User: The target is an HTH cro/C1-type domain-containing protein from Actinomycetes.

Target sequence: MSQDENLAAVVSNAAQTAAQDIGSFIRMQREAAQVSVRQLAEKAGVSNPYLSQIERGLRKPSADVLAQIAKALRLSAEVLYVRAGILEPSDPSPVRDAIINDTAITERQKQALLEIYTSFCEQNEAAQKSAATSPGSETGEESAAE

Starting minibinder: PPSPAFVRGWAALTPEQRRLLLTDPEYRRRQGRLGDGTLMTFEEFVIAMGDANEDRREFERRFRQ

The two are predicted to dock like this:
Amino acid sequence: MSQDENLAAVVSNAAQTAAQDIGSFIRMQREAAQVSVRQLAEKAGVSNPYLSQIERGLRKPSADVLAQIAKALRLSAEVLYVRAGILEPSDPSPVRDAIINDTAITERQKQALLEIYTSFCEQNEAAQKSAATSPGSETGEESAAE
Amino acid sequence: PPSPAFVRGWAALTPEQRRLLLTDPEYRRRQGRLGDGTLMTFEEFVIAMGDANEDRREFERRFRQ
């Protein structure tokens, strides 16, 4: 097998593994909440067969579908985006890690805390340098990076 | 000839699901808010419906729903 074919195989396997990982994570969270596939599909705006394929790792959900699934399951969309390979993990933070791994609060409560924490971090970073992102780009659509 | 996965999927459908697939040309388009059933070929959709039925039966068995 040529080196290019080996690289393509490695990349393909990694993408397949990521799709299976996000699908099984969604299923685990749905079952822990005792929500049927029908109930989740309805809340997320997708069909039962489409959601079933997502959970089995046979179809990769778009960012929009992931956001709707996260909302329906009261999970952090950031966690799903990272598991799906759409978003790189934020820089390591003991506070963020502690919130993500906590067992005393619900996933919805974690989402709220993470949003607040991220907002404060962005505020402080912008204030520290005043060399923050150029203000001239604000008329366009926001990318997922913001 | 139809694939083994299609044969299994078709067999896993309810009689009503088979009837709708055969008689209602809009059935697949009505799936999901954006008609995501049309993002799949007919064979893929039948397989996916069979999988969804299995997931429903497993959920009902586990949670007695």

Advisor: All structures and binding effects discussed here are computed predictions, not experimental measurements.

User: Does the binder variant Phe45→Asn + Asp51→Leu + Phe63→Leu favour or disfavour binding?

Advisor: It disfavours predicted binding, so the starting design remains the current lead. There, binder Asp51 forms a salt bridge with target Arg56 and a hydrogen bond with target Gln53, while the two phenylalanines rest against target Pro49 and Gln34. The variant cannot be placed reliably. Leucine cannot make aspartate's polar side-chain bonds, which may contribute.

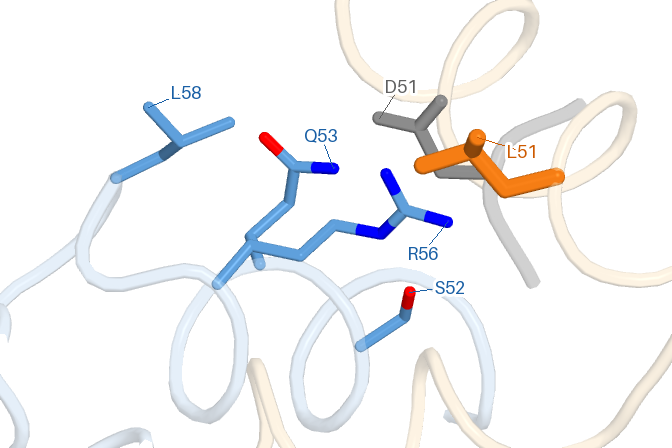
Asp51→Leu is overlaid on the earlier pose, with the old side chain gray, the new one orange, and target Ser52, Gln53 and Arg56 blue. Here and below, any dashes link polar atoms that lie close in one sampled model; only those that persist from model to model count as bonds in the text.

User: Say what Met49→Trp does to the interaction.

Advisor: It tightens the predicted interaction, giving a new current lead. Methionine, in the binder's fourth helix, touches only target Pro49; tryptophan also reaches Asn48, so its broad ring probably covers more surface. Elsewhere, binder Leu34 gains contact with target Tyr50 and Arg59, while binder Arg33 releases target Gly45.

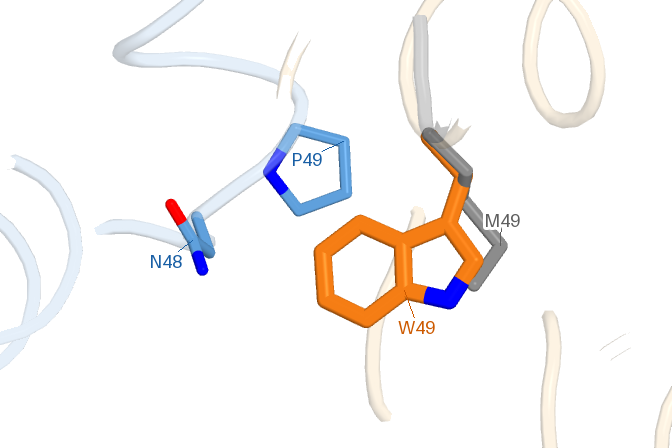
Met49→Trp is shown with target Asn48 and Pro49.

User: Where does Met40→Phe + Asp55→Phe + Arg62→Lys stand relative to the current lead?

Advisor: Far behind in predicted binding. In the lead, binder Met40 lies against target Pro49 and Tyr50, binder Asp55 pairs with target Arg27 and Arg56, and binder Arg62 pairs with target Glu31. No dependable arrangement emerges for the variant. An uncharged ring seems a poor partner for two arginines, but that replacement is not tested alone.

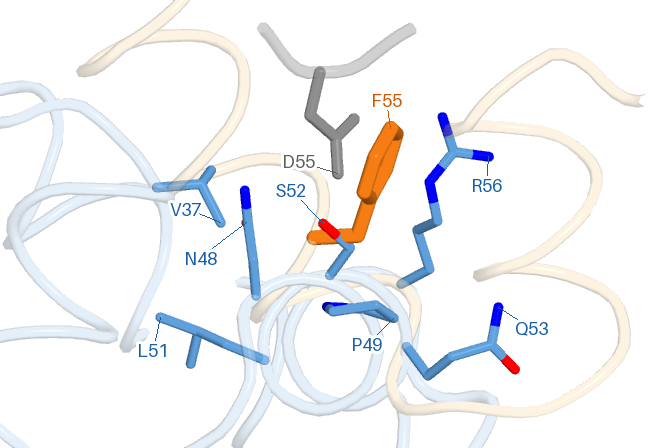
Asp55→Phe is overlaid on the earlier pose near target Ser52, Gln53 and Arg56.

User: Does Gly35→Pro + Phe45→Leu + Arg56→Glu improve binding?

Advisor: Yes, in the predictions, and all three carry forward. Binder Arg56 has no stable partner, whereas glutamate forms a salt bridge with target Arg38 and hydrogen bonds to target Ser36 and the backbone of Val37 and Arg38. In the binder's loop, Pro35 trades glycine's backbone hydrogen bond to target Tyr50 for packing against Tyr50 and Val65. Binder Leu45 meets target Pro49, which phenylalanine only grazes in the previous lead. The charge reversal plausibly helps, though its share cannot be separated.

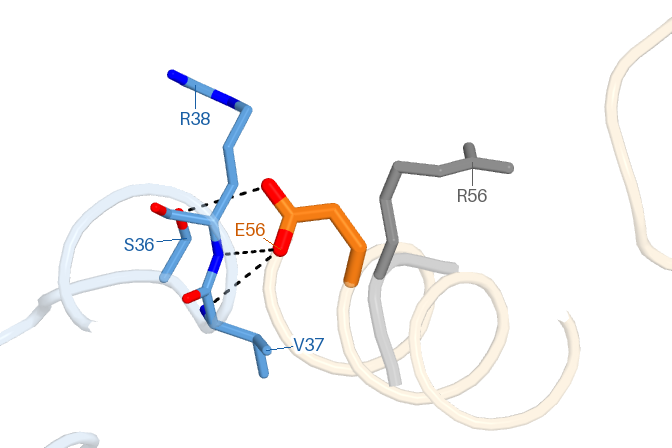
Arg56→Glu is shown with target Ser36, Val37 and Arg38.

User: What happens to binding with Ala48→His + Trp49→Leu?

Advisor: It is predicted to fall sharply. Both positions still touch target Pro49, and histidine adds a hydrogen bond to target Gln53, but binder Ala52 loses its backbone bond to target Ser52. Crowding by histidine or leucine's smaller surface may outweigh the added bond.

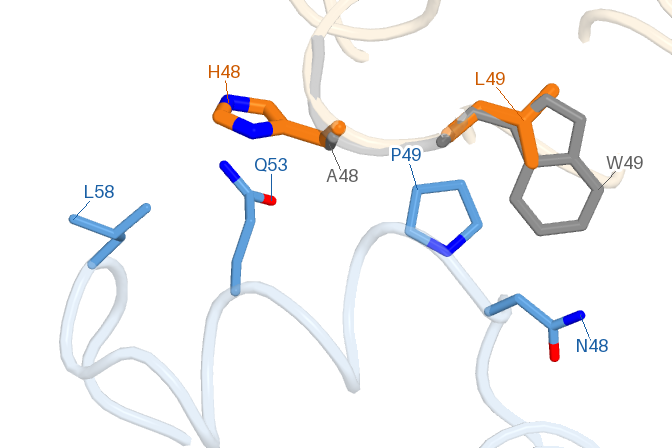
Ala48→His + Trp49→Leu is shown with target Asn48, Pro49 and Gln53.

User: True or false: Phe59→Asn would outperform the current lead.

Advisor: False, it is predicted to underperform by a wide margin. Binder Phe59, in the fourth helix, lies across target Gln34, Val35 and Ser36. Asparagine exchanges that packing for a hydrogen bond to target Arg30. This lone replacement suggests that a small polar group cannot make up for the ring's broad contact.

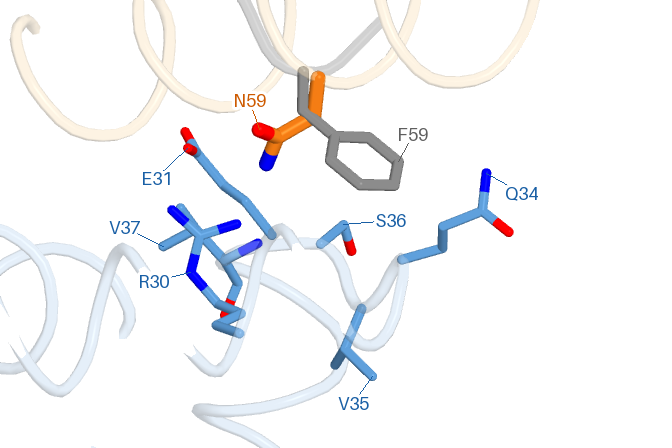
Phe59→Asn is shown with target Arg30, Gln34, Val35 and Ser36.

User: Comment on whether Met40→Lys + Glu56→Asp favours binding.

Advisor: It strongly disfavours modelled binding. Lysine in the binder's loop gives up methionine's packing against target Pro49 and Tyr50. The shorter aspartate keeps the salt bridge to target Arg38 but loses the bond to Ser36. Both lost nonpolar contact and reduced reach could matter.

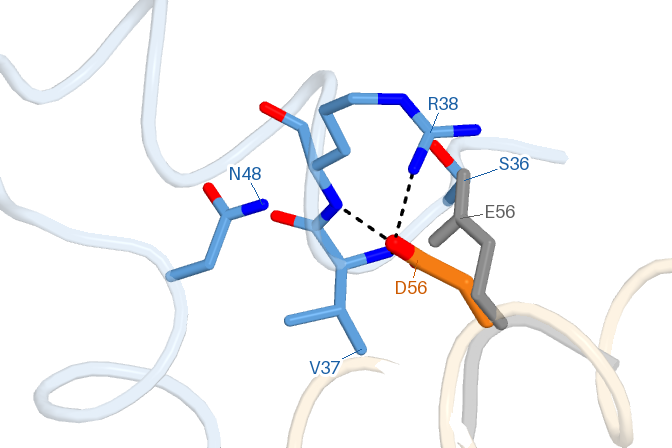
Glu56→Asp is shown with target Ser36, Val37 and Arg38.

User: What does Glu44→Gly + Ala52→Val + Asp55→Gly do to the interaction?

Advisor: It greatly loosens the predicted interaction. The glycines remove salt bridges from binder Glu44 to target Arg59 and from binder Asp55 to target Arg27 and Arg56. Valine still touches target Asn48 but lacks alanine's backbone bond to target Ser52. Glycine's flexibility may also destabilise the fourth helix.

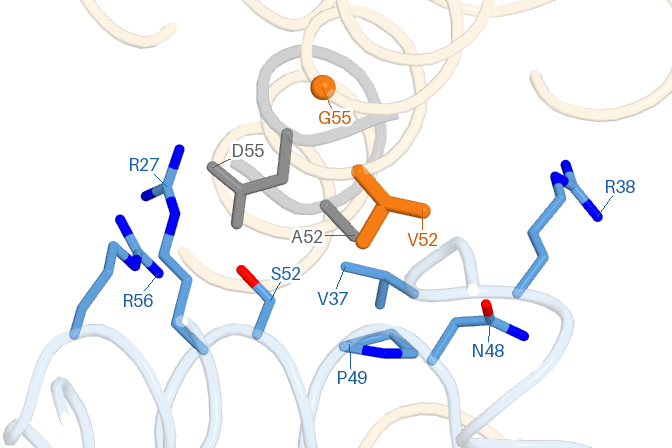
Ala52→Val + Asp55→Gly is shown with target Arg27, Asn48, Ser52 and Arg56.

User: Where does Met40→Ile + Trp49→Met + Ala52→Asp stand?

Advisor: Behind the current lead, by prediction. Binder Asp52 gains a salt bridge to target Arg38, but binder Glu56 loses its hydrogen bonds to target Ser36, Val37 and Arg38, so the two acids may compete for one site. Isoleucine also loses the packing against target Pro49 and Tyr50, while binder Met49 still touches Pro49.

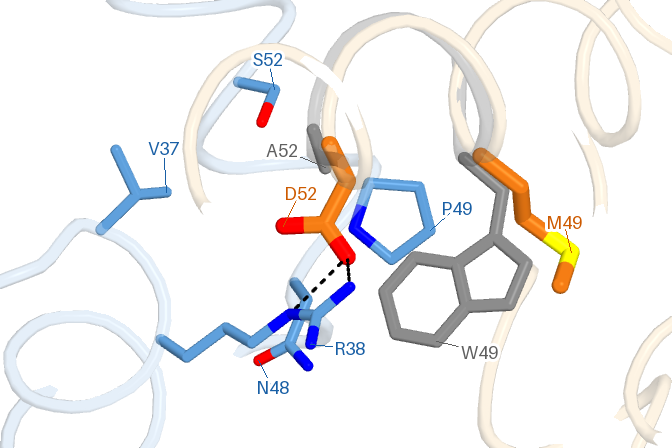
Trp49→Met + Ala52→Asp is shown with target Arg38, Asn48 and Pro49.

User: Does Leu45→Phe + Asp55→His + Phe59→Trp improve binding?

Advisor: No, predicted binding is much worse. The lead uses these positions to reach target Pro49, the Arg27 and Arg56 pair, and the stretch from Gln34 to Ser36, respectively. The variant's placement is too uncertain to describe new contacts. Losing the negative charge beside those arginines is one possible cause.

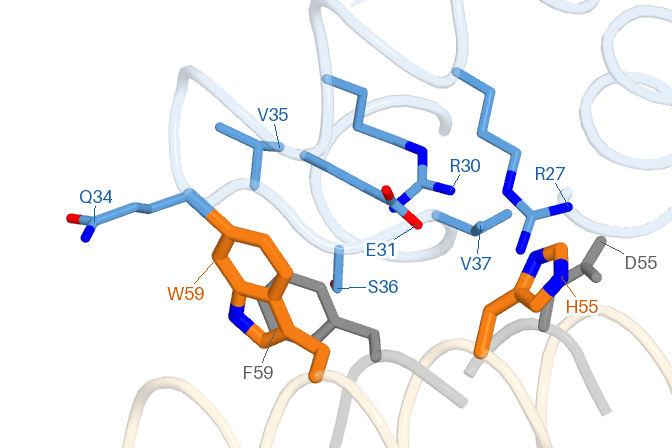
Asp55→His + Phe59→Trp is overlaid on the earlier pose near target Arg27, Gln34, Val35 and Ser36.

User: What happens to binding with Arg29→Glu + Phe63→Arg?

Advisor: It is predicted to go up, and this variant becomes the current lead. Binder position 29, in the third helix, has no lasting target contact before or after. Binder Arg63 gives up phenylalanine's packing against target Glu31 and Gln34 without finding a stable partner. These contacts do not explain the gain.

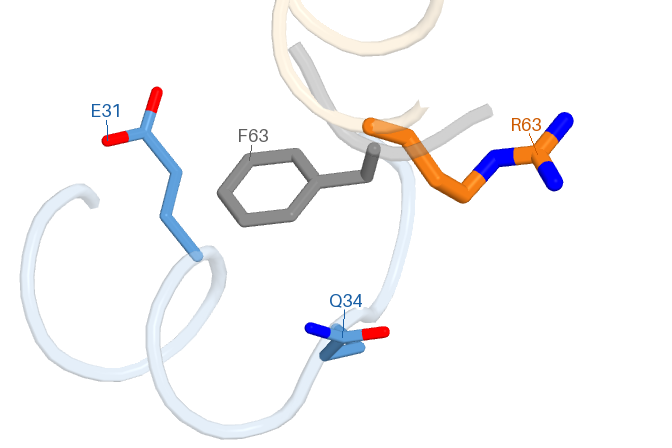
Phe63→Arg is shown with target Glu31 and Gln34.

User: True or false: Pro35→Leu would outperform the current lead.

Advisor: False, it is expected to underperform. Both residues touch target Tyr50 and Val65, so the contacts offer no clear reason. Proline's ring may hold the binder's loop in a more useful shape.

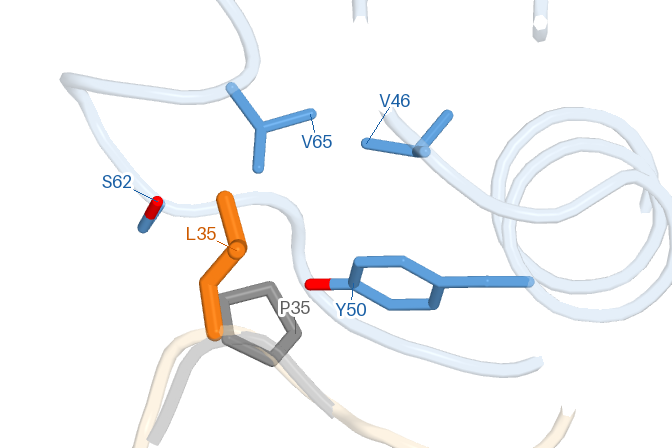
Pro35→Leu is shown with target Tyr50 and Val65.

User: Does Ala52→Ser favour or disfavour binding?

Advisor: It disfavours computed binding. Serine retains alanine's contact with target Asn48 and its backbone bond to target Ser52, but binder Trp49 loses touch with Asn48. The hydroxyl gains no bond to the target and may disturb neighbouring packing.

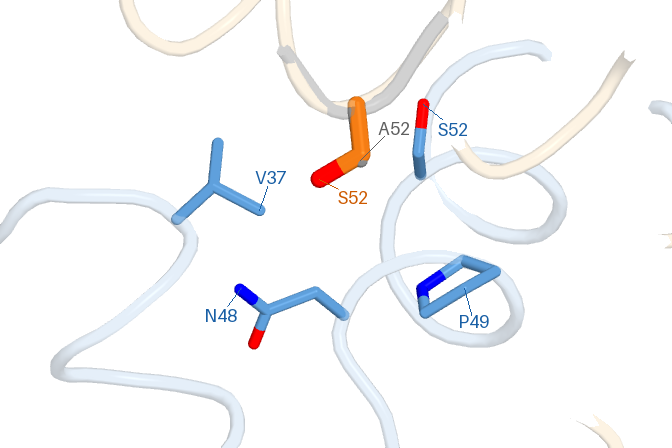
Ala52→Ser is shown with target Asn48 and Ser52.

User: Say what Gln31→Leu + Leu34→Gln + Trp49→Leu does to the interaction.

Advisor: It loosens the modelled interaction. Binder Leu31 keeps the backbone bond to target Ser47 and adds contact with Pro49. However, binder Gln34 swaps packing against target Tyr50 and Arg59 for a hydrogen bond to that arginine, and binder Leu49 falls short of target Asn48. The packing lost may exceed what is gained.

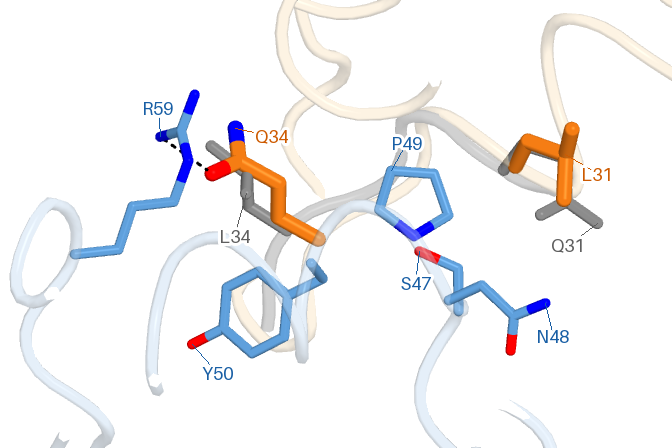
Gln31→Leu + Leu34→Gln is shown with target Ser47, Pro49, Tyr50 and Arg59.

User: Where does Met40→Ile + Asp51→Asn + Ala52→Tyr stand against the current lead?

Advisor: Behind it in predicted binding. Tyrosine reaches target Val37 and Arg38 and hydrogen-bonds to Asn48, but loses alanine's backbone bond to target Ser52. Neutral asparagine turns the salt bridge with target Arg56 into a hydrogen bond, and isoleucine leaves target Pro49 and Tyr50. Any of the three could be responsible.

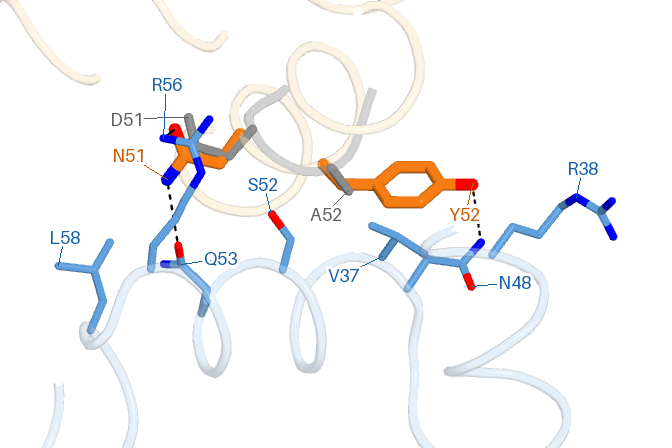
Asp51→Asn + Ala52→Tyr is shown with target Val37, Arg38, Asn48 and Arg56.

User: Does Ala52→Thr improve binding?

Advisor: No, it makes predicted binding worse. Threonine adds contact with target Val37 and a hydrogen bond to the backbone of Asn48, but loses the bond to target Ser52. Binder Asp51 also loses its bond to target Gln53, and binder Pro35 leaves target Val65. Even modest bulk here may shift how the binder sits.

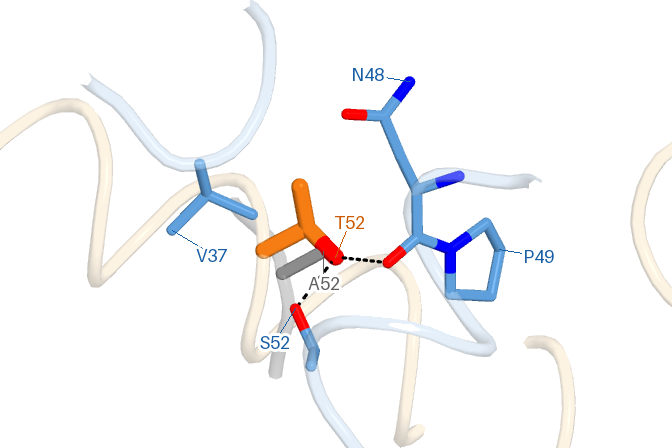
Ala52→Thr is shown with target Val37, Asn48 and Ser52.

User: What happens to binding with Glu54→Pro + Phe59→Leu?

Advisor: It is expected to drop steeply. Binder Glu54 only brushes target Arg56, while binder Phe59 covers target Gln34 through Ser36. This trial yields no trustworthy bound structure. Proline may distort the fourth helix, and leucine may cover less than the ring does.

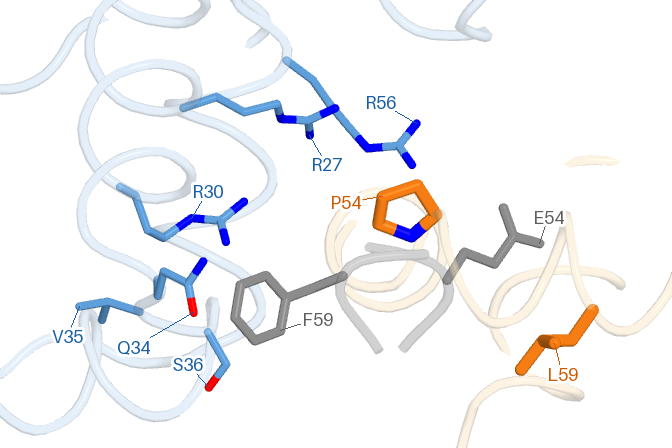
Glu54→Pro + Phe59→Leu is overlaid on the earlier pose near target Gln34, Val35, Ser36 and Arg56.

User: True or false: Asp55→Gly + Glu56→Asp would outperform the current lead.

Advisor: False, it is predicted to underperform. Glycine forfeits the salt bridges to target Arg27 and Arg56 and the hydrogen bond to Ser52. Binder Asp56 still bonds to the backbone of target Val37 and Arg38, but lacks glutamate's bond to Ser36 and salt bridge to Arg38. Poorer charge pairing is a likely explanation.

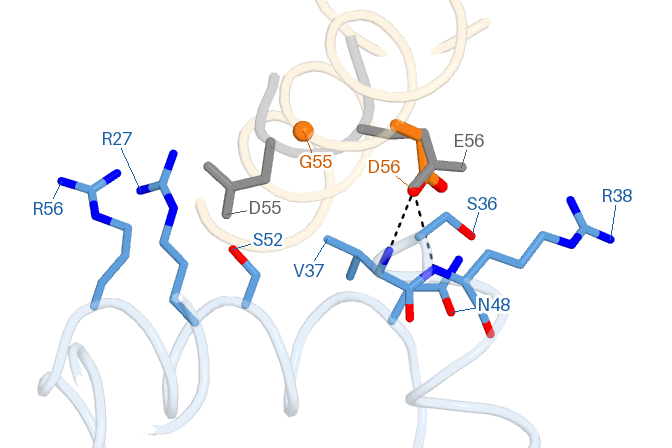
Asp55→Gly + Glu56→Asp is shown with target Arg27, Ser36, Arg38 and Arg56.

User: Which design ranks best overall, and what does this target want from a binder?

Advisor: The best carries Arg29→Glu + Gly35→Pro + Phe45→Leu + Met49→Trp + Arg56→Glu + Phe63→Arg. It is predicted to bind far better than the start, with a confidently modelled interface.

Its sequence: PPSPAFVRGWAALTPEQRRLLLTDPEYRERQGRLPDGTLMTFEELVIAWGDANEDEREFERRRRQ

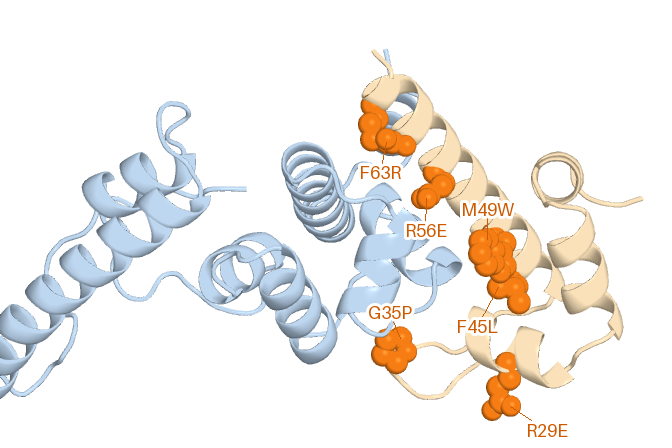
The whole complex is shown with the target pale blue, the binder pale orange, and side chains that differ from the start as orange spheres.

The predictions favour an interface built on the binder's fourth helix and the loop before it, with acids facing the target's arginines. Binder Glu44 pairs with target Arg59, binder Asp51 with target Arg56, binder Asp55 with target Arg27 and Arg56, and binder Glu56 with target Arg38. Binder Arg62 supplies the opposite charge for target Glu31.

They also favour nonpolar cover around target Pro49 and Tyr50, provided by binder Leu34, Pro35, Met40, Leu45, Ala48 and Trp49. Single replacements give the clearest preferences on the binder: tryptophan over methionine at 49, proline over leucine at 35, phenylalanine over asparagine at 59, and alanine over serine or threonine at 52.

The predictions argue against enlarging binder Ala52 or giving up the ring of Phe59. Combined replacements also suggest, less directly, avoiding removal of the interface acids, shortening of binder Glu56, loss of Met40, and glycine or proline within the fourth helix. An added hydrogen bond is no assurance of better predicted binding when it costs existing packing or charge pairing.